The target, a nucleotidyltransferase domain-containing protein from Bacillales: MARTEAEIREMIKQYVNALEREISVKRVILYGSYAKGTATNDSDIDIAVESNDFSDHYLKEWQRLYRYVWKSGADPLLEPRPLLRDSEPFMTEEILKTGKVIYEADKETALPD

The starting design, a minibinder of 74 residues: MLTKKEKIKIANKIFDEIWSDLEKAEKKYKEDLDKNKDKSADEIKKDIHVPFLEEVQKILTRGNHIAVEEVKKQ

Predicted structure:
Amino acid sequence: MARTEAEIREMIKQYVNALEREISVKRVILYGSYAKGTATNDSDIDIAVESNDFSDHYLKEWQRLYRYVWKSGADPLLEPRPLLRDSEPFMTEEILKTGKVIYEADKETALPD
Amino acid sequence: MLTKKEKIKIANKIFDEIWSDLEKAEKKYKEDLDKNKDKSADEIKKDIHVPFLEEVQKILTRGNHIAVEEVKKQ
Repeated sequence: MARTEAEIREMIKQYVNALEREISVKRVILYGSYAKGTATNDSDIDIAVESNDFSDHYLKEWQRLYRYVWKSGADPLLEPRPLLRDSEPFMTEEILKTGKVIYEADKETALPD
Repeated sequence: MLTKKEKIKIANKIFDEIWSDLEKAEKKYKEDLDKNKDKSADEIKKDIHVPFLEEVQKILTRGNHIAVEEVKKQ
């Protein structure tokens, strides 16, 4: 069975916690089959990661996002890409239009639990 | 019975190995840009930039799936 939104949100918190050792994450947007409601248990979990800390070397940045799937211990079906507003304005518009924001740093403002 | 550290090591090896494929795709992309400087921004985006990023995504996705399969063999 496909993952629930609650399971994905928990996985993304785990992923972001690990990634934040290196960069600040502004938002994570779920897109693709999970955002459309057509996902199966074999579907990749497509996410776009928004950060102001990405460098211009976005092949390295994109690969780092994949390495952090493994480093965080998240489900390896998680398929991240950087949200590149200036380099990919059309792709950015499509992801924001069709996707669902499942993590946002302002809503996750840190207070000790 | 792989530890998290052993899984990470396997995945990182695969990501190291596909780096040359990513560099080759980037080199082709830069060559395509150089050959097409007289094209409109929309044509470059559609015919050169978008296909390049699709190829990058395919390389990374395939590498990740290979890493998953390699971990399963253990």

The site centred on a helical stretch of the target presenting Y58, L59, W62, Q63, Y66, R67 and W70, flanked by the strand residues E79 and R81 and by nearby loops. The binder laid two helices across it. No experimental measurements were involved, so all structures and binding effects here are computational predictions. Each mutant was made from and compared with the incumbent, the best design up to that point.

The first mutant was K4L+T61S. On binder helix 1, K4 had hydrogen-bonded to the backbone of target K71, while T61 on helix 2 had hydrogen-bonded to target Y66 and E79. As modelled, the pair likely favored complex formation, and the mutant became the incumbent. L4 rested against target G73, S61 kept the bond to target E79, and binder H65 gained its own bond to that glutamate. The smaller serine may have let these polar groups settle better, though neither replacement was tested alone.

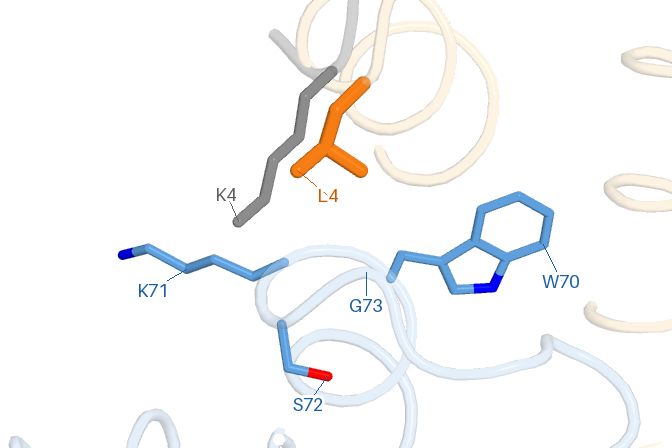
K4L beside target W70, K71, S72 and G73, with the old side chain in gray, the new one in orange and target residues in blue. The close-ups each come from a single predicted structure, whose polar contacts are dashed; some don't hold up in repeat predictions, and the text doesn't count them.

L60V+V68W changed two residues on helix 2: L60 had touched target W62, Q63 and Y66, and V68 had touched target W70 and P76. The model said the pair greatly weakened the interface. V60 no longer reached Q63, and W68 found no new partners. Binder F15 also lost its packing against target Q63, and binder H65 its bond to target D44. Valine may have underfilled the centre while tryptophan crowded the edge.

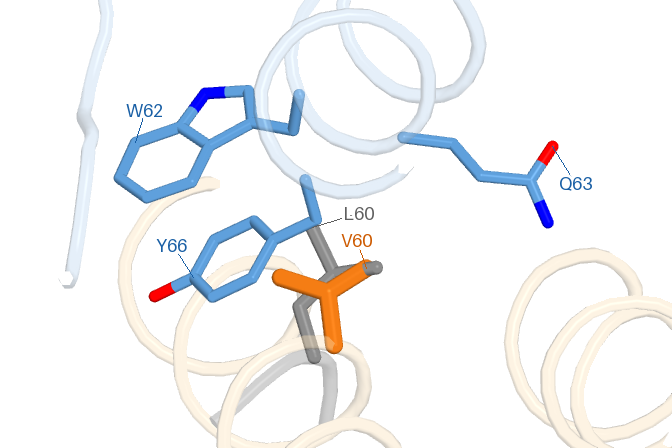
L60V with target W62, Q63 and Y66.

F15I+L60Y replaced the same leucine along with F15 on helix 1, which had lain against target Q63, Y66, R67 and W70. With these replacements, the binder was predicted to bind far less avidly. I15 lost W70 and a backbone hydrogen bond to Q63. Y60 kept the leucine's partners and hydrogen-bonded to the backbone of target L59 and Q63, but binder L53 came away from target W62. The new bonds apparently did not repay burying a hydroxyl, losing the ring at 15, or both.

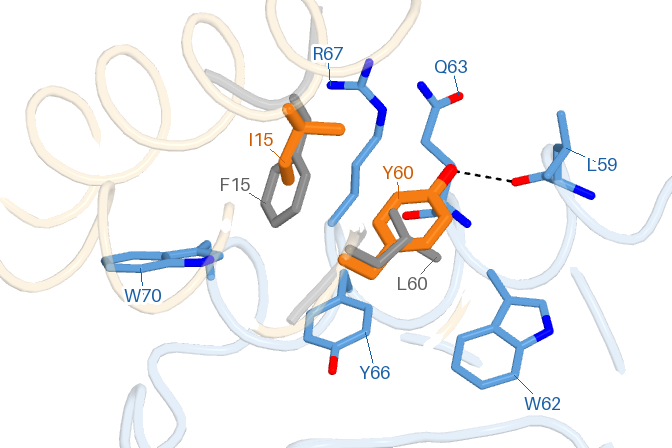
L60Y and F15I among target L59, W62, Q63, Y66, R67 and W70.

In W19I+L53Y, the helix 1 tryptophan had covered target L59, K60 and Q63, and the helix 2 leucine had met target Y58, W62, L84 and E88. Computed against the incumbent, the outcome was about flat for binding, so the mutant was not kept. I19 only grazed target Q63 and R67, and Y53 lay against target S87 and E88. The thinner contacts did not explain the unchanged result.

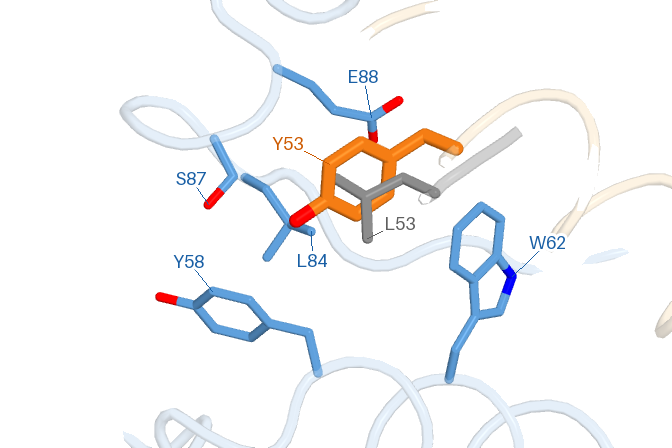
L53Y with target Y58, W62, L84, S87 and E88.

L22G+L60K replaced two leucines, one on helix 1 against target L59, the other amid target W62, Q63 and Y66. As modelled, the pair likely disfavored complex formation to a large degree. No reliable binding arrangement emerged, so new contacts could not be read. A charge in an aromatic patch and a glycine within a helix were both plausible causes.

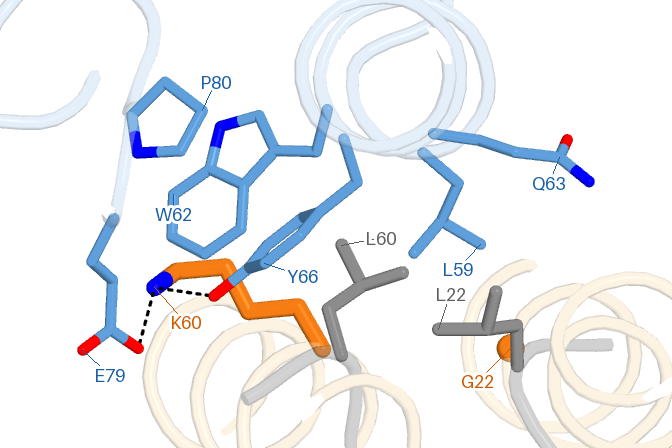
L60K and L22G with target L59, W62, Q63, Y66, E79 and P80.

F15M+S61A altered the ring that spanned target Q63, Y66, R67 and W70, and the serine bonded to target E79. According to the model, the interface became much weaker. M15 kept the other partners but missed W70, while A61 only brushed target Y66 and E79. Binder H65 also lost its bond to target D44. Removing the aromatic face, the hydroxyl or both probably accounted for the drop.

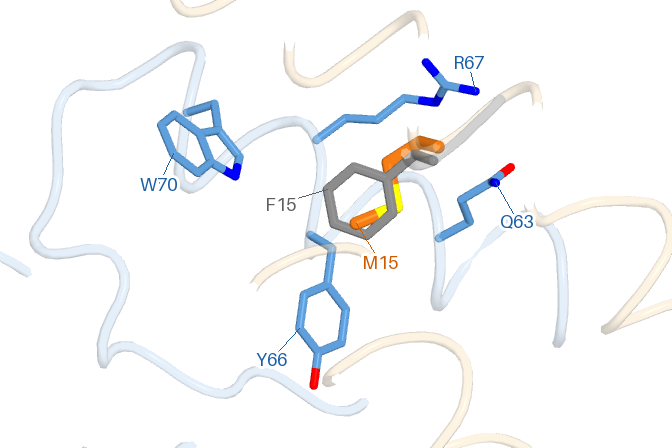
F15M with target Q63, Y66, R67 and W70.

In L53F+L60F, the first leucine had touched target Y58, W62, L84 and E88, and the second target W62, Q63 and Y66. With this pair, the binder was predicted to bind more avidly, and the mutant became the incumbent. F53 exchanged target L84 for S87, and F60 kept the same partners. Elsewhere, binder E26 gained a hydrogen bond to target Y58, and binder K45 shifted onto target F90. Flat, nonpolar rings on either side of W62 plausibly filled this aromatic surface better than leucines had.

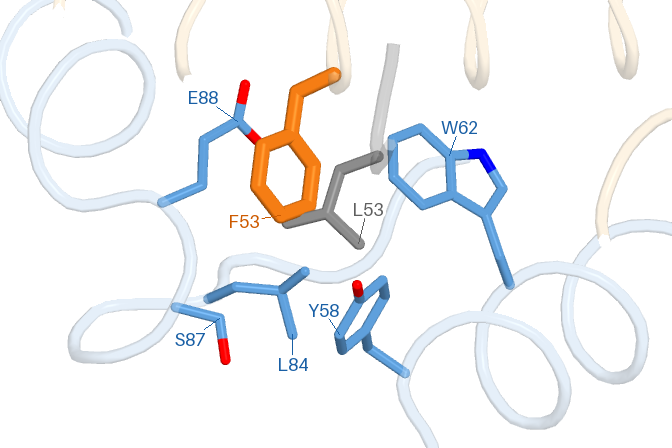
L53F with target Y58, W62, L84, S87 and E88.

K45Q+V68I changed opposite ends of helix 2, where K45 had touched target F90 and V68 target W70 and P76. The computed outcome was essentially level with the incumbent, which stayed. Q45 met target P89 and F90, and I68 kept the valine's partners. Both seemed to do much the same job as the residues they replaced.

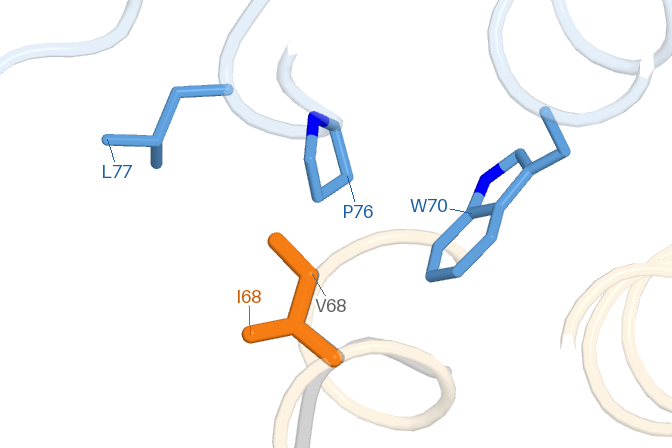
V68I with target W70, P76 and L77.

D34E+A41K involved one residue on each binder helix, neither in steady contact with the target. The pair was predicted to leave complex formation largely unaffected and was not carried forward. The new side chains found no lasting partners either, presumably because they lay outside the interface.

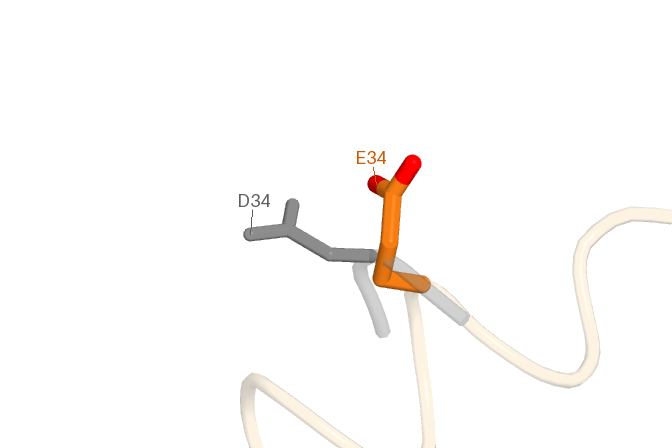
D34E, with no target residue near enough to be drawn.

In Y29F+F53R, the helix 1 tyrosine had only skimmed target Y58, whereas F53 had lain against target Y58, W62, S87 and E88. The model said these replacements weakened the interface. F29 made no steady contact, and R53 touched target Y58, L84 and E88 but missed W62. Binder Q57 also lost a hydrogen bond to target Y31. Arginine was probably a poor substitute for the ring, although a cost from Y29F could not be excluded.

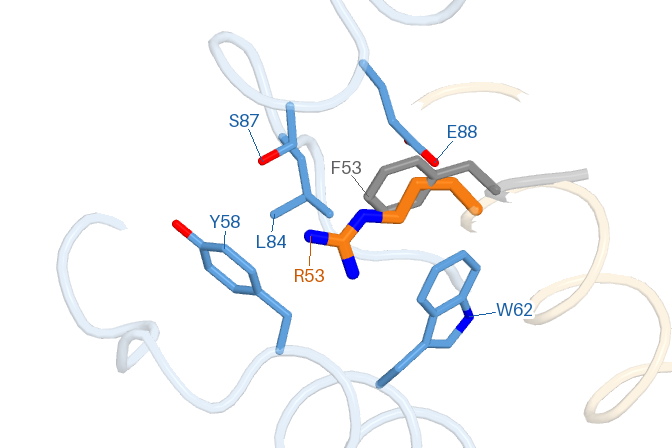
F53R with target Y58, W62, L84, S87 and E88.

E26K+V50D replaced a helix 1 glutamate that had bonded to target Y58 and touched L59, and a helix 2 valine at the fringe of target F90. So changed, the binder was expected to bind much as before, and the incumbent stood. K26 kept L59 without the hydrogen bond, D50 had no steady partner, and binder Q57 lost its bonds to target Y31 and R81. These polar links appeared to add little, perhaps because water could replace them.

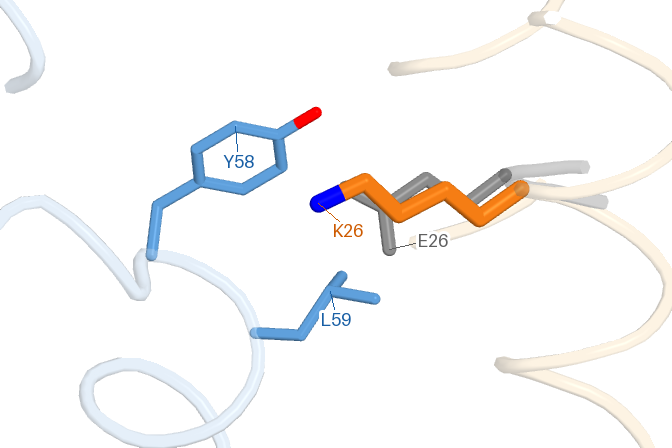
E26K with target Y58 and L59.

W19M+F53K exchanged two aromatic residues: W19 had covered target H57, L59, K60 and Q63, and F53 target Y58, W62, S87 and E88. Computed against the incumbent, the outcome was strongly negative for binding. M19 retained only Q63, and K53 only E88, with which it formed a salt bridge. That charge pair seemingly could not offset the packing lost around target Y58, L59 and W62.

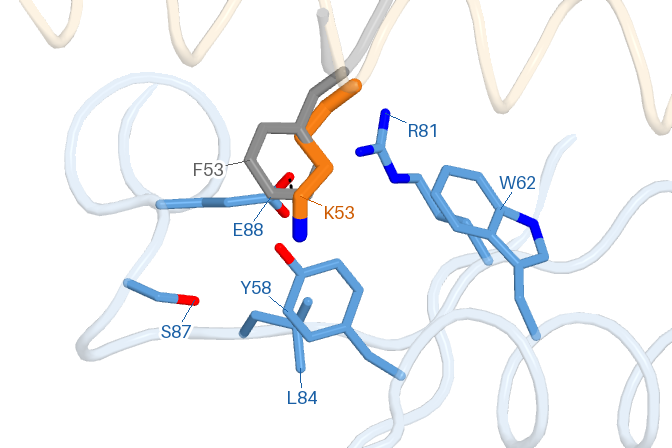
F53K with target Y58, W62, R81, L84, S87 and E88.

I8A+V68I changed two neighbours of target W70, with I8 on helix 1 also touching target K71, and V68 target P76. As computed, the pair likely made little difference to complex formation and was not kept. A8 lost K71 but still met W70, and I68 held both of the valine's contacts. This edge of the site seemed tolerant of modest changes among aliphatic side chains.

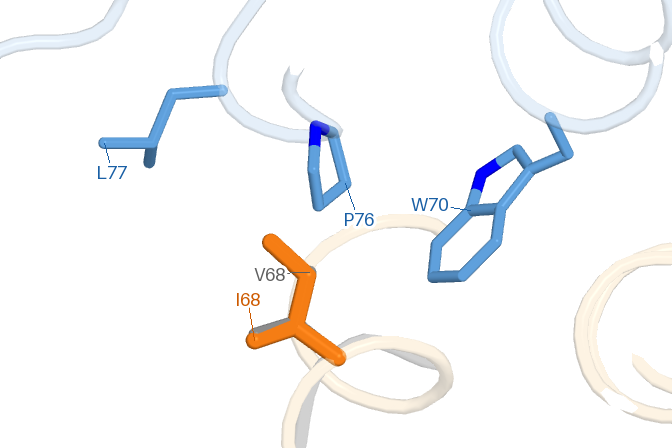
V68I beside target W70, P76 and L77.

In A11I+V56L, the helix 1 alanine had sat against target W70, and the helix 2 valine against target L59 and W62. The model indicated a weaker interface. I11 still touched W70 and L56 added target Y58, but binder K7 and F15 both lost contact with W70. Extra bulk at one or both of these snug positions may have wedged neighbouring side chains away.

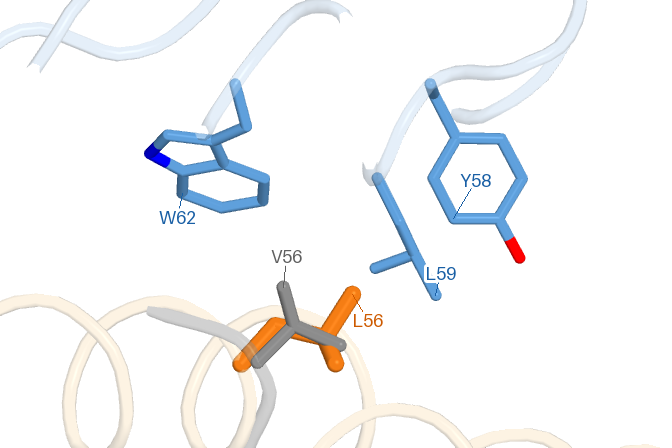
V56L with target Y58, L59 and W62.

I8T+F53L changed the isoleucine beside target W70 and K71, and restored leucine where F53 had met target Y58, W62, S87 and E88. With these replacements, the binder was predicted to bind less avidly. T8 kept its partners and added a hydrogen bond to the W70 backbone, whereas L53 held only Y58 and E88. This supported a preference for the ring at 53, though the more polar threonine might have shared the blame.

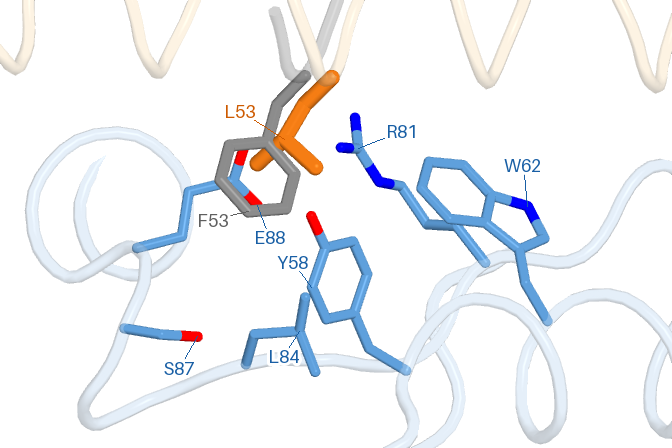
F53L with target Y58, W62, R81, L84, S87 and E88.

V56W+V68F replaced two valines, the first against target L59 and W62, the second against target W70 and P76. The computed effect on binding was heavily negative relative to the incumbent. Both rings kept those partners and W56 added target Y58, yet binder N12 lost its bond to target R67, and binder F15 lost R67 and its backbone bond to target Q63. Large rings on helix 2 probably pushed helix 1 out of position.

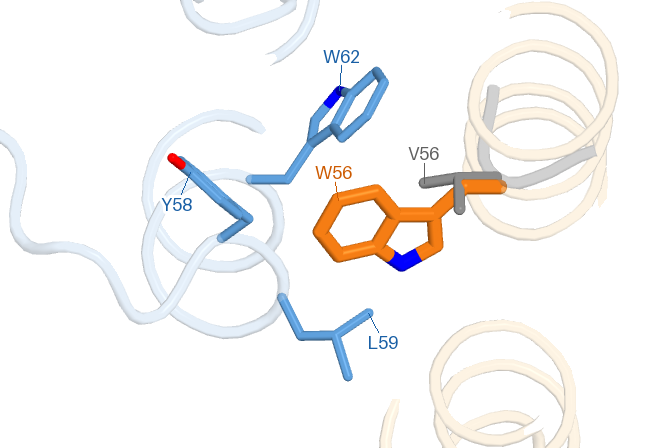
V56W with target Y58, L59 and W62.

In I8A+K46R, I8 had touched target W70 and K71, while K46 on helix 2 had no steady partner. The pair was expected to leave complex formation about where it was, and the incumbent remained. A8 again kept W70, and R46 made no lasting contact, suggesting once more that the reach to K71 was dispensable.

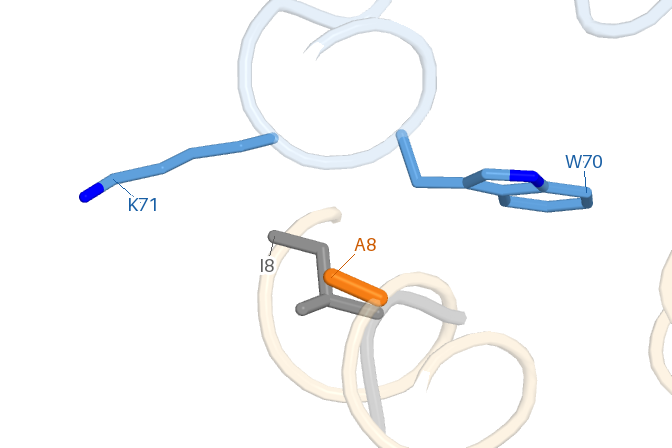
I8A with target W70 and K71.

L22I+F52G altered the leucine next to target L59 and a helix 2 phenylalanine resting on target Y58. The model said the interface was severely weakened. I22 still met L59, but G52 made no steady contact. Binder F53 also lost target W62, and binder K45 lost target F90. Glycine was the likelier cause, since it removed a ring and could have loosened the helix carrying those residues.

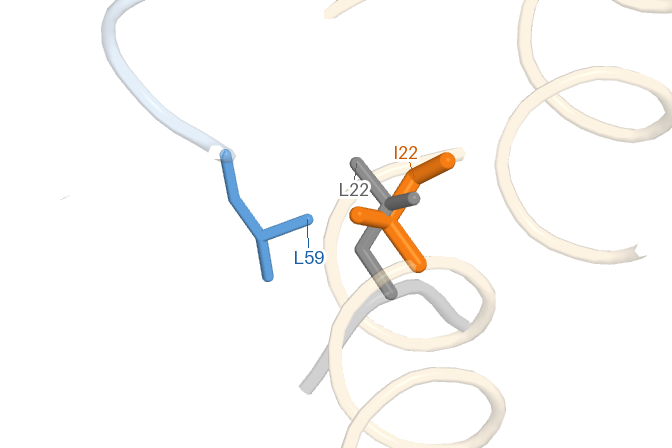
L22I with target L59.

The best design overall carried K4L+L53F+L60F+T61S and was predicted to bind far better than the start, with a confidently modelled interface: MLTLKEKIKIANKIFDEIWSDLEKAEKKYKEDLDKNKDKSADEIKKDIHVPFFEEVQKIFSRGNHIAVEEVKKQ

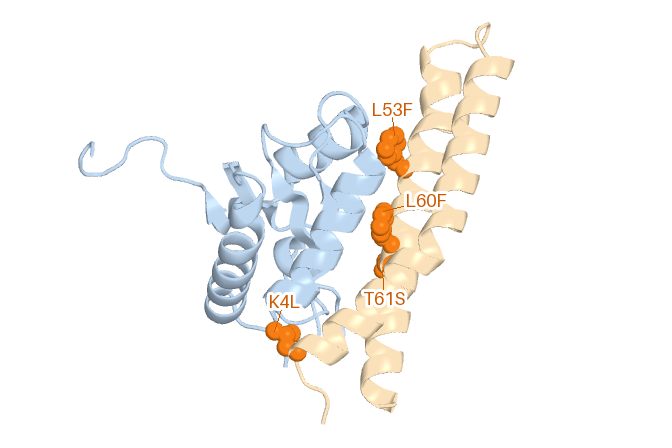
The whole final complex, with the target in pale blue, the binder in pale orange and side chains that differ from the start as orange spheres.

The predictions favored an aromatic, largely nonpolar binder face over the target helix from Y58 to W70. Binder F15, F53 and F60 appeared to carry the interface, supported by W19, L22 and F52. Phenylalanine featured in the best results at both 53 and 60. Tyrosine was tolerated at 53 in place of leucine, whereas mutants with valine, tyrosine or lysine at 60 fared far worse. Around the rings, the predictions favored compact side chains: alanine at 11, valine at 56, and valine or isoleucine at 68. The preferred design also placed L4 by target G73 and kept a polar patch, with binder S61 and H65 bonding to target E79.

Because replacements came in pairs, each positional preference remained an inference. Binder positions 8, 26, 34, 41, 45, 46 and 50 accepted changes without a predicted gain. The changes to avoid, by these predictions, were positive charge at 53 or 60, loss of the ring at 15, glycine within the helices, added bulk at 11 or 56, and an aromatic ring at 68.